Client: The target is a bacterial putative sugar diacid recognition domain-containing protein: MAGWHLDTKMAQDIVARTMRIIDTNINVMDARGRIIGSGDRERIGELHEGALLVLSQGRVVDIDDAVARHLHGVRQGINLPLRLEGEIVGVIGLTGEPENLRKYGELVCMTAET

The starting binder is this nanobody: QVQLQESGGGLVQAGGSLRLSCAASGYTSSIFLMGWYRQAPGKEREFVAAILNNGNTRYADSVKGRFTISRDNAKNTVYLQMNSLKPEDTAVYYCAALLVEDYLKVYWGQGTQVTVSS

This is the structural model for those sequences.
């Protein structure tokens, strides 16, 4: 249904709410892997290949620095499916050490999925 | 486990063409991305081109319009068509594959030499 897709306004709302909690950049990607929300506005519009991994695998993907170097638009971090009413509508990415970010990822997804 | 075998390197005059091949064998169903990197003597290995399992392609700026990456319908072999070659393209070309296993892992081929003479 057209009313259940992730749009840029929703994406920036998620970014704003999440960045009040976590002192790192947050990216929100649509179902095509494009950044449509970010704490770093210069990144909006970029393809994030880590998002494509999440969309294909349907699960959280941790990306360390060594792997990030081989992916376009990707920095070290964790990337998680963003679900609305049971459907994956996009991806949310948290920048930083995956080990430190794991607990925040679950909180962010729960917040965004309400 | 994946093994990558490059072929097609060699000596070519400037303005010429070469086609590199990279055949993947082993457990290839988890390959997310295959691509090419190159390393000239005394320089760092640099990205050249990649093709994702969804068909999307990506190129370094220095090779756009001259190089084309493609994939065999069997999905286990990628090709790099290199046209309008320049002496600065001289390097060892490495095939790379990014696999999704329990964790992400990059596999490398042994490399194939490309030499472009003026």
């Amino acid at each position: 249904m057209a009313g259940w897709h992730l749009d840029t306004k929703m994406a920036q709302d998620i970014v704003a709410r999440t960045m009040r909690i976590i002192d790192t950049n947050i990216n929100v990607m649509d179902a095509r892997g494009r950044i449509i929300g970010s704490g770093d506005r210069e990144r909006i519009g970029e393809l994030h290949e880590g998002a494509l991994l999440v969309l294909s695998q349907g699960r959280v993907v941790d990306i360390d620095d060594a792997v990030a170097r081989h992916l376009h638009g990707v920095r070290q971090g964790i990337n998680l499916p963003l679900r609305l009413e049971g459907e994956i509508v996009g991806v949310i990415g948290l920048t930083g050490e995956p080990e430190n970010l794991r607990k925040y990822g679950e909180l962010v997804c729960m917040t965004a999925e309400t | 486990q994946v093994q990558l075998q490059e072929s097609g390197g060699g000596l070519v005059q400037a303005g010429g063409s070469l086609r590199l091949s990279c055949a993947a064998s082993g457990y290839t169903s988890s390959i997310f991305l295959m691509g090419w990197y190159r390393q000239a003597p005394g320089k760092e290995r640099e990205f050249v081109a990649a093709i994702l399992n969804n068909g999307n392609t990506r190129y370094a700026d220095s090779v756009k319009g001259r190089f084309t990456i493609s994939r065999d319908n069997a999905k286990n072999t990628v090709y790099l068509q290199m046209n309008s070659l320049k002496p600065e393209d001289t390097a060892v070309y490495y095939c790379a594959a990014l696999l999704v296993e329990d964790y992400l892992k990059v596999y490398w081929g042994q490399g194939t030499q490309v030499t472009v003479s003026s």

How does it sit on the target?

Consultant: Every structure and outcome here is a computer prediction, not a measurement. Numbering is sequential along each chain, with no antibody scheme.

The binder covers a largely hydrophobic patch. F32 in CDR1 rests on the target's helical L52 and L53. In CDR2, the binder's own L52 meets target E49, while R58 forms a salt bridge with E49, hydrogen-bonds to the H70 backbone and touches H72. From CDR3, L98 contacts target L71, V100 contacts Q57, and L104 spans L53, V61 and V67. Binder V106 and the framework residues Y37 and W108 surround target H70.

Client: Binder D102, in CDR3, has no steady contact. Say we engineered in D102R. Gain, loss, or no real change in binding?

Consultant: A predicted gain, so this becomes the parent, the design the next mutation builds on. The arginine only grazes target R59, and binder L98 picks up target V67. Those contacts don't clearly explain the gain.

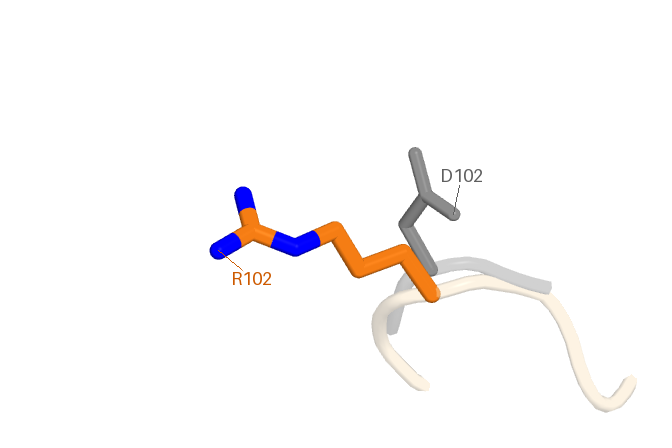
D102R, with the old side chain gray and the new one orange; target residues, blue in close-ups, are too distant to be drawn here. Throughout, dashed lines are the polar contacts of just the one model drawn; the text follows the consensus of the predictions, so the two can differ.

Client: Binder F32 lies against target L52, L53 and L71 in this parent. If we introduced F32Y, should we expect an improvement?

Consultant: No, expect a steep decline. The variant has no reliable placement on the target. Tyrosine adds only a hydroxyl, which is probably costly to bury among leucines.

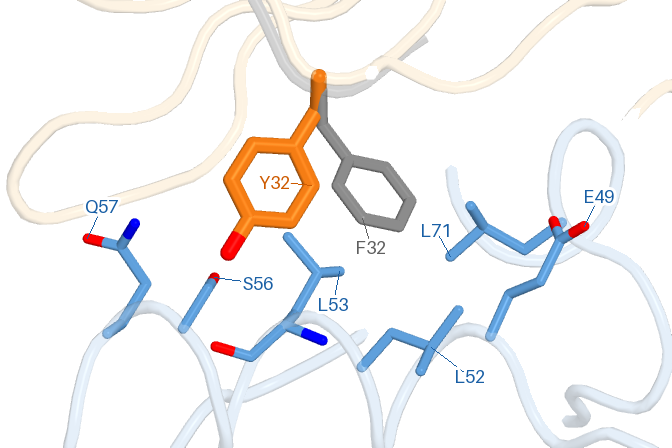
F32Y laid onto the parent's pose, with target E49, L52, L53, S56, Q57 and L71.

Client: Binder L104 touches target L53, V61 and V67. Describe how the L104M variant binds compared with the parent.

Consultant: It is predicted to bind far more weakly, and no dependable pose emerges. Methionine is also hydrophobic, but its longer, more flexible chain may hold this part of CDR3 less firmly.

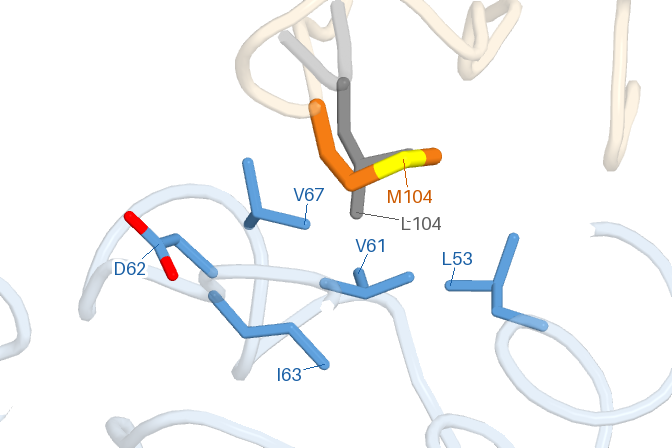
L104M beside target L53, V61, D62, I63 and V67.

Client: Binder L98 sits against target V67 and L71. Assume L98F were introduced. Is binding predicted to drop?

Consultant: Yes, it is predicted to drop. The ring keeps both partners and adds target H70, but its neighbors rearrange. Despite some new contacts elsewhere, binder F32 loses target L71, binder L52 loses E49, and Y37's hydrogen bond moves to the H70 backbone. The extra bulk seems to disturb the fit.

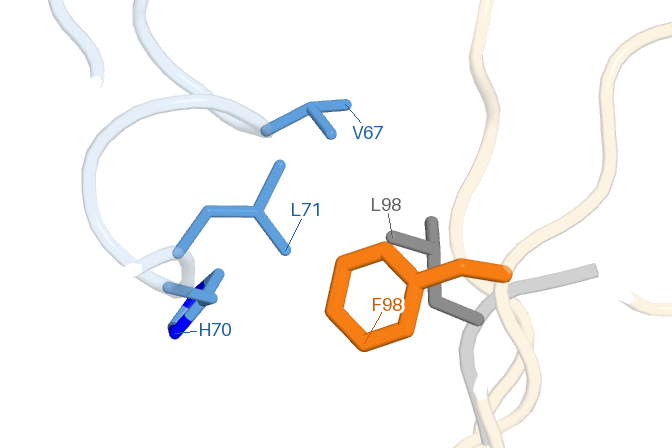
L98F with target V67, H70 and L71.

Client: The binder's L52 leans on target E49. Would L52M help or hurt the interaction?

Consultant: It is predicted to hurt badly, leaving no convincing bound arrangement. Leucine's compact branching may suit the space beside E49 better than a flexible chain does.

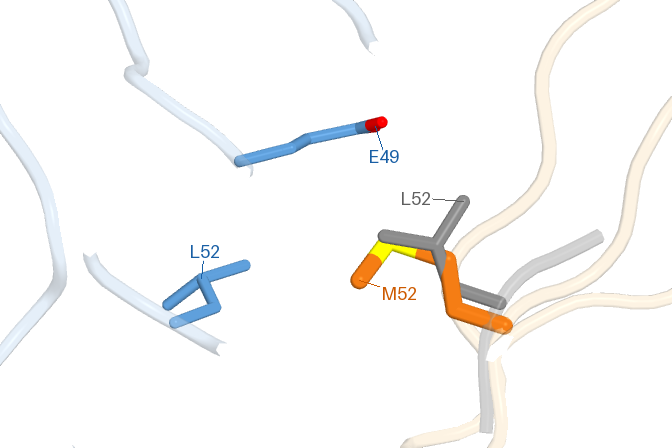
Binder L52M near target E49 and L52.

Client: Binder N54, in CDR2, just brushes target L52. Is N54D predicted to improve on the parent?

Consultant: No, it is a large step backward, with no trustworthy pose. The shape hardly changes, so charge is the likely cause: a carboxylate would sit by a leucine, on a helix that also carries the acidic E49. The parent still has only D102R.

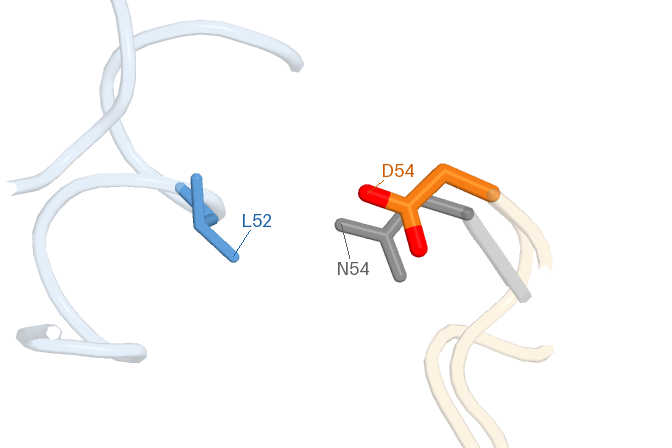
N54D next to target L52.

Client: Binder N53 in CDR2 and Y103 in CDR3 have no steady contacts, while V100 touches target Q57. Say we engineered in N53F/V100T/Y103S. Gain, loss, or no real change?

Consultant: A predicted gain, and all three carry forward. F53 reaches target S56, T100 stays on Q57, and S103 still has no stable partner. The ring may add useful packing, and threonine may suit the polar glutamine, but this round alone cannot divide the credit.

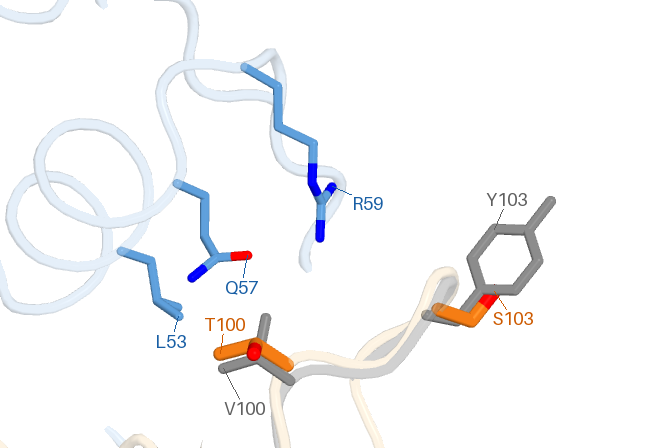
V100T and Y103S with target L53, Q57 and R59.

Client: Binder L104 still spans target L53, V61 and V67. If we introduced L104P, should we expect the binder to improve?

Consultant: Yes, improvement is expected, and it joins the parent. Proline keeps only V61, and binder L98 loses V67. However, binder R102 now makes a backbone-to-backbone hydrogen bond with D62 on the target's strand, and the backbone of binder E101 switches from target R59 to Q57. Proline's rigidity plausibly shapes CDR3 for that pairing, which methionine could not do.

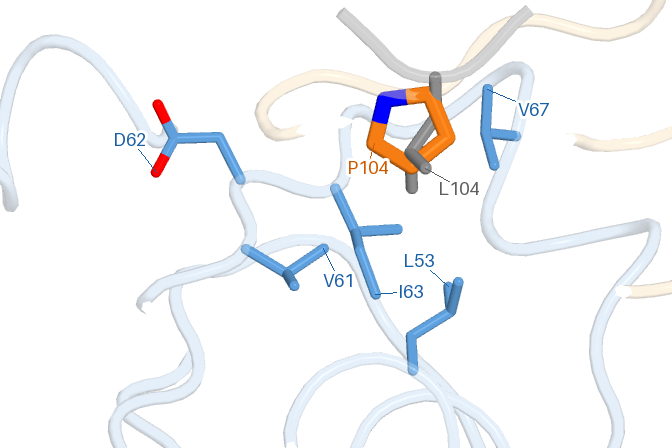
L104P beside target L53, V61, D62, I63 and V67.

Client: So binder E101 bonds to target Q57 through its backbone. How does the E101S variant bind compared with the parent?

Consultant: In the prediction, about as well, so the parent keeps E101. Serine makes the same backbone bond, and binder R102 adds some packing against target D62. The glutamate side chain appears to contribute little.

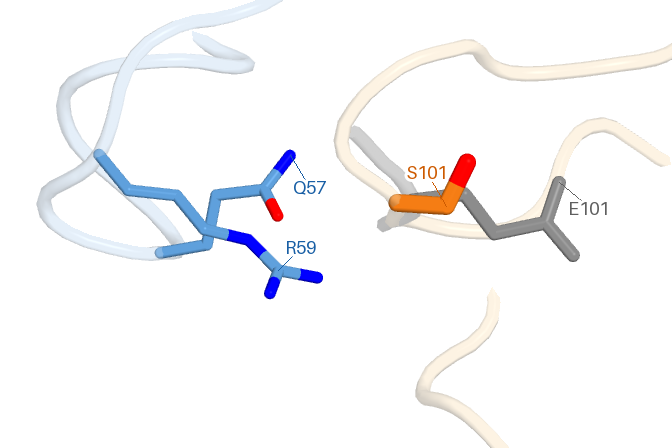
E101S with target Q57 and R59.

Client: Binder R102 now touches target V60 and holds D62 by both the backbone bond and a salt bridge, though the target's own R102 is nearby. Assume R102Q were introduced. Is binding predicted to drop?

Consultant: Yes, it is predicted to drop sharply. Glutamine gives up V60 and both links to D62, and its backbone bonds to target R59 instead. Binder T100 gains contacts, but E101 loses its bond to Q57. The salt bridge probably anchors the loop, outweighing any repulsion between the arginines.

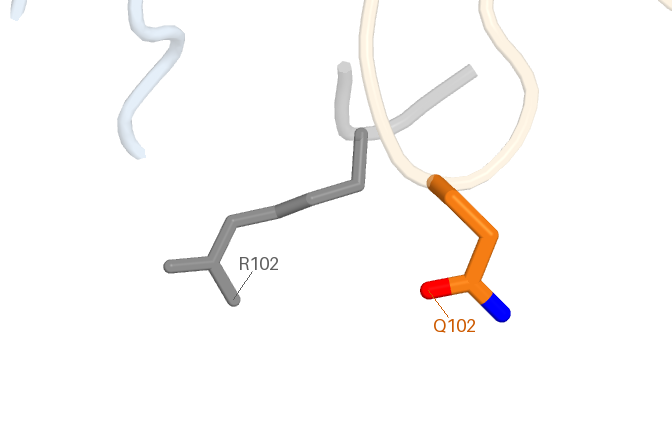
R102Q, with the parent laid onto the new pose and no target residue near enough to draw.

Client: Back to binder L52, against target E49. Would L52F help or hurt?

Consultant: Hurt, according to the prediction. The ring still meets E49, but binder R58 loses target H72. Given the methionine result too, this site seems to need leucine's shape as well as its hydrophobicity.

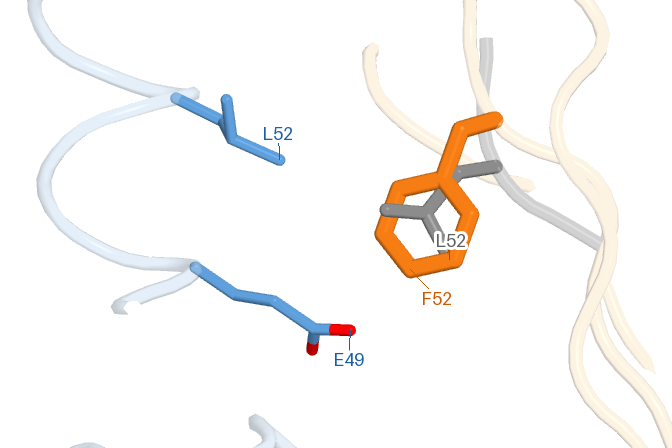
Binder L52F near target E49 and L52.

Client: Binder L33, in CDR1, only skims target E49, H70 and L71. Is L33F predicted to be an improvement?

Consultant: No, a step backward. Phenylalanine settles against H70 and L71 with nothing lost elsewhere, so the contacts don't account for the decline. Crowding is one possibility.

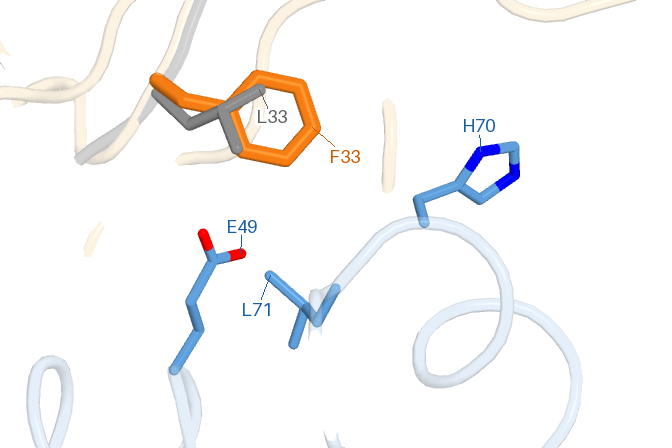
L33F with target E49, H70 and L71.

Client: Binder T100 rests on target Q57. Say we put valine back with T100V. Gain, loss, or no real change?

Consultant: A predicted loss. Valine keeps Q57 and adds target L53, but the backbones of binder E101 and R102 abandon their bonds to Q57 and D62 in favor of R59. This isolates threonine as useful in the current parent, perhaps because it keeps the loop aligned with the strand.

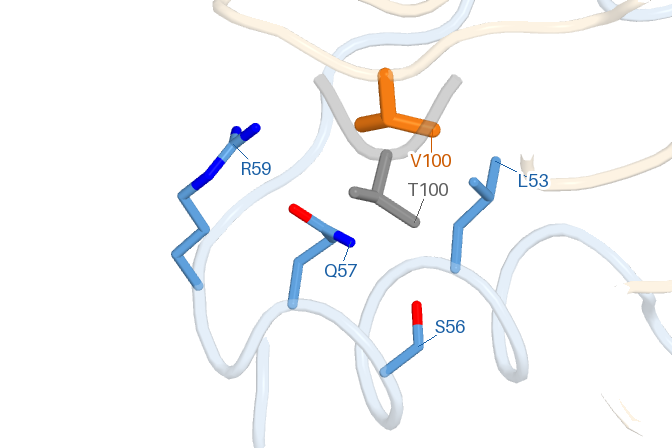
T100V among target L53, S56, Q57 and R59.

Client: Binder F32 covers target L52 and L53. If we introduced F32L, should we expect an improvement?

Consultant: No, expect a large decline, with no credible pose. Leucine probably fills too little of the patch. Together with F32Y, that suggests a need for a ring without a polar tip.

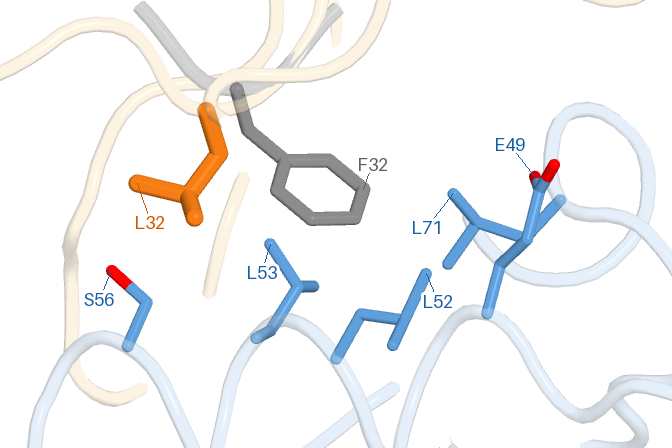
F32L with target E49, L52, L53, S56 and L71.

Client: Binder V106, in CDR3, contacts target H70. Describe how V106Y binds relative to the parent.

Consultant: More weakly, as modelled. Tyrosine reaches target V67 as well as H70, but binder W108 loses its hold on H70. The larger side chain may displace that framework contact.

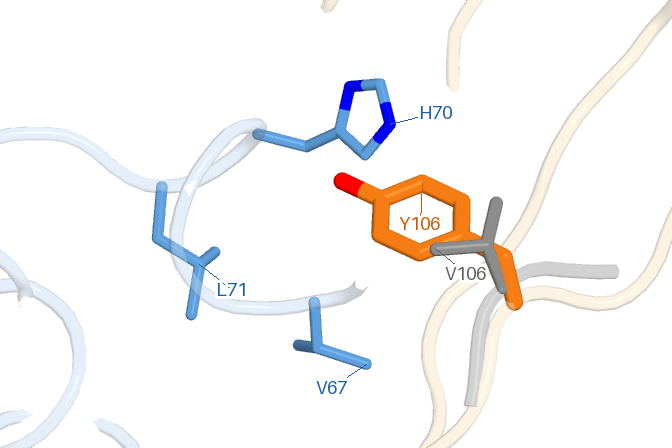
V106Y beside target V67, H70 and L71.

Client: Binder L98 now touches just target L71. Assume L98I were introduced. Is binding predicted to drop?

Consultant: No, it's predicted to rise, and the mutation is kept. Isoleucine has the same partner, L71, so the contacts offer no clear reason. Branching nearer the backbone may steady the base of CDR3 without phenylalanine's bulk.

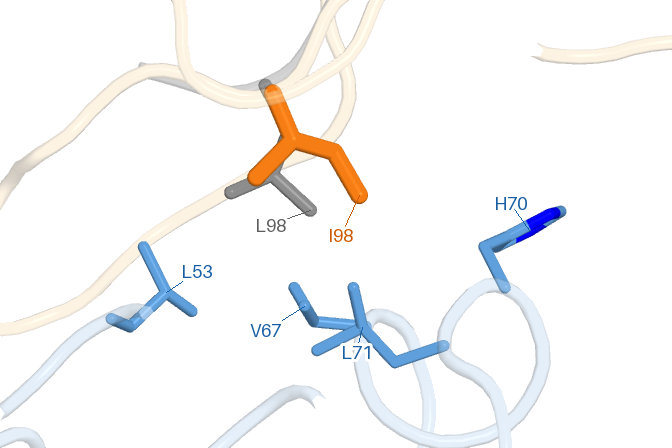
L98I with target L53, V67, H70 and L71.

Client: Which design comes out best overall?

Consultant: The one carrying N53F/L98I/V100T/D102R/Y103S/L104P. It is predicted to bind far better than the start, and its interface is modelled with confidence.

Its sequence is: QVQLQESGGGLVQAGGSLRLSCAASGYTSSIFLMGWYRQAPGKEREFVAAILFNGNTRYADSVKGRFTISRDNAKNTVYLQMNSLKPEDTAVYYCAAILTERSPKVYWGQGTQVTVSS

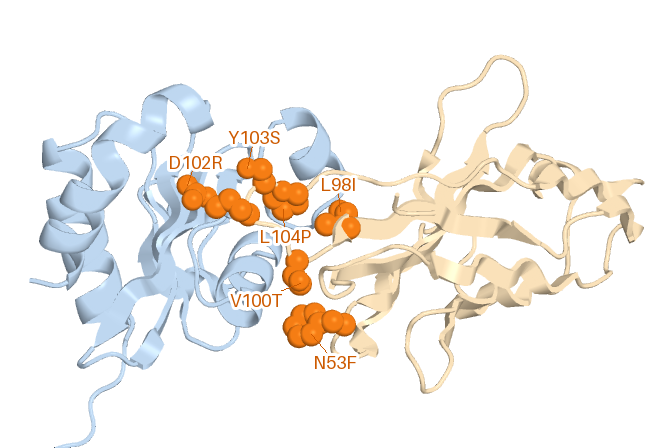
The final complex, with the target pale blue, the binder pale orange and side chains that differ from the start as orange spheres.

Client: What does this target want from a binder?

Consultant: The predictions favor a closely fitted hydrophobic center with polar anchors around it. Keep phenylalanine at binder position 32, over target L52, L53 and L71. Leucine does best of those tried at binder 52, next to the salt bridge from R58 to target E49, and isoleucine does best at 98, against L71. Binder Y37, a small V106 and W108 should enclose target H70.

In CDR3, they favor threonine at 100 against target Q57, arginine at 102 pairing with D62, and proline at 104 on V61. Position 101 appears to work through its backbone and tolerates serine.

They argue against a hydroxyl or a smaller side chain at 32, methionine at 52 or 104, a negative charge at 54, and losing the positive charge at 102. Aromatic replacements at 33, 52, 98 and 106 also fare worse, even where they touch more of the target. On this surface, shape and loop alignment seem to matter more than added contact.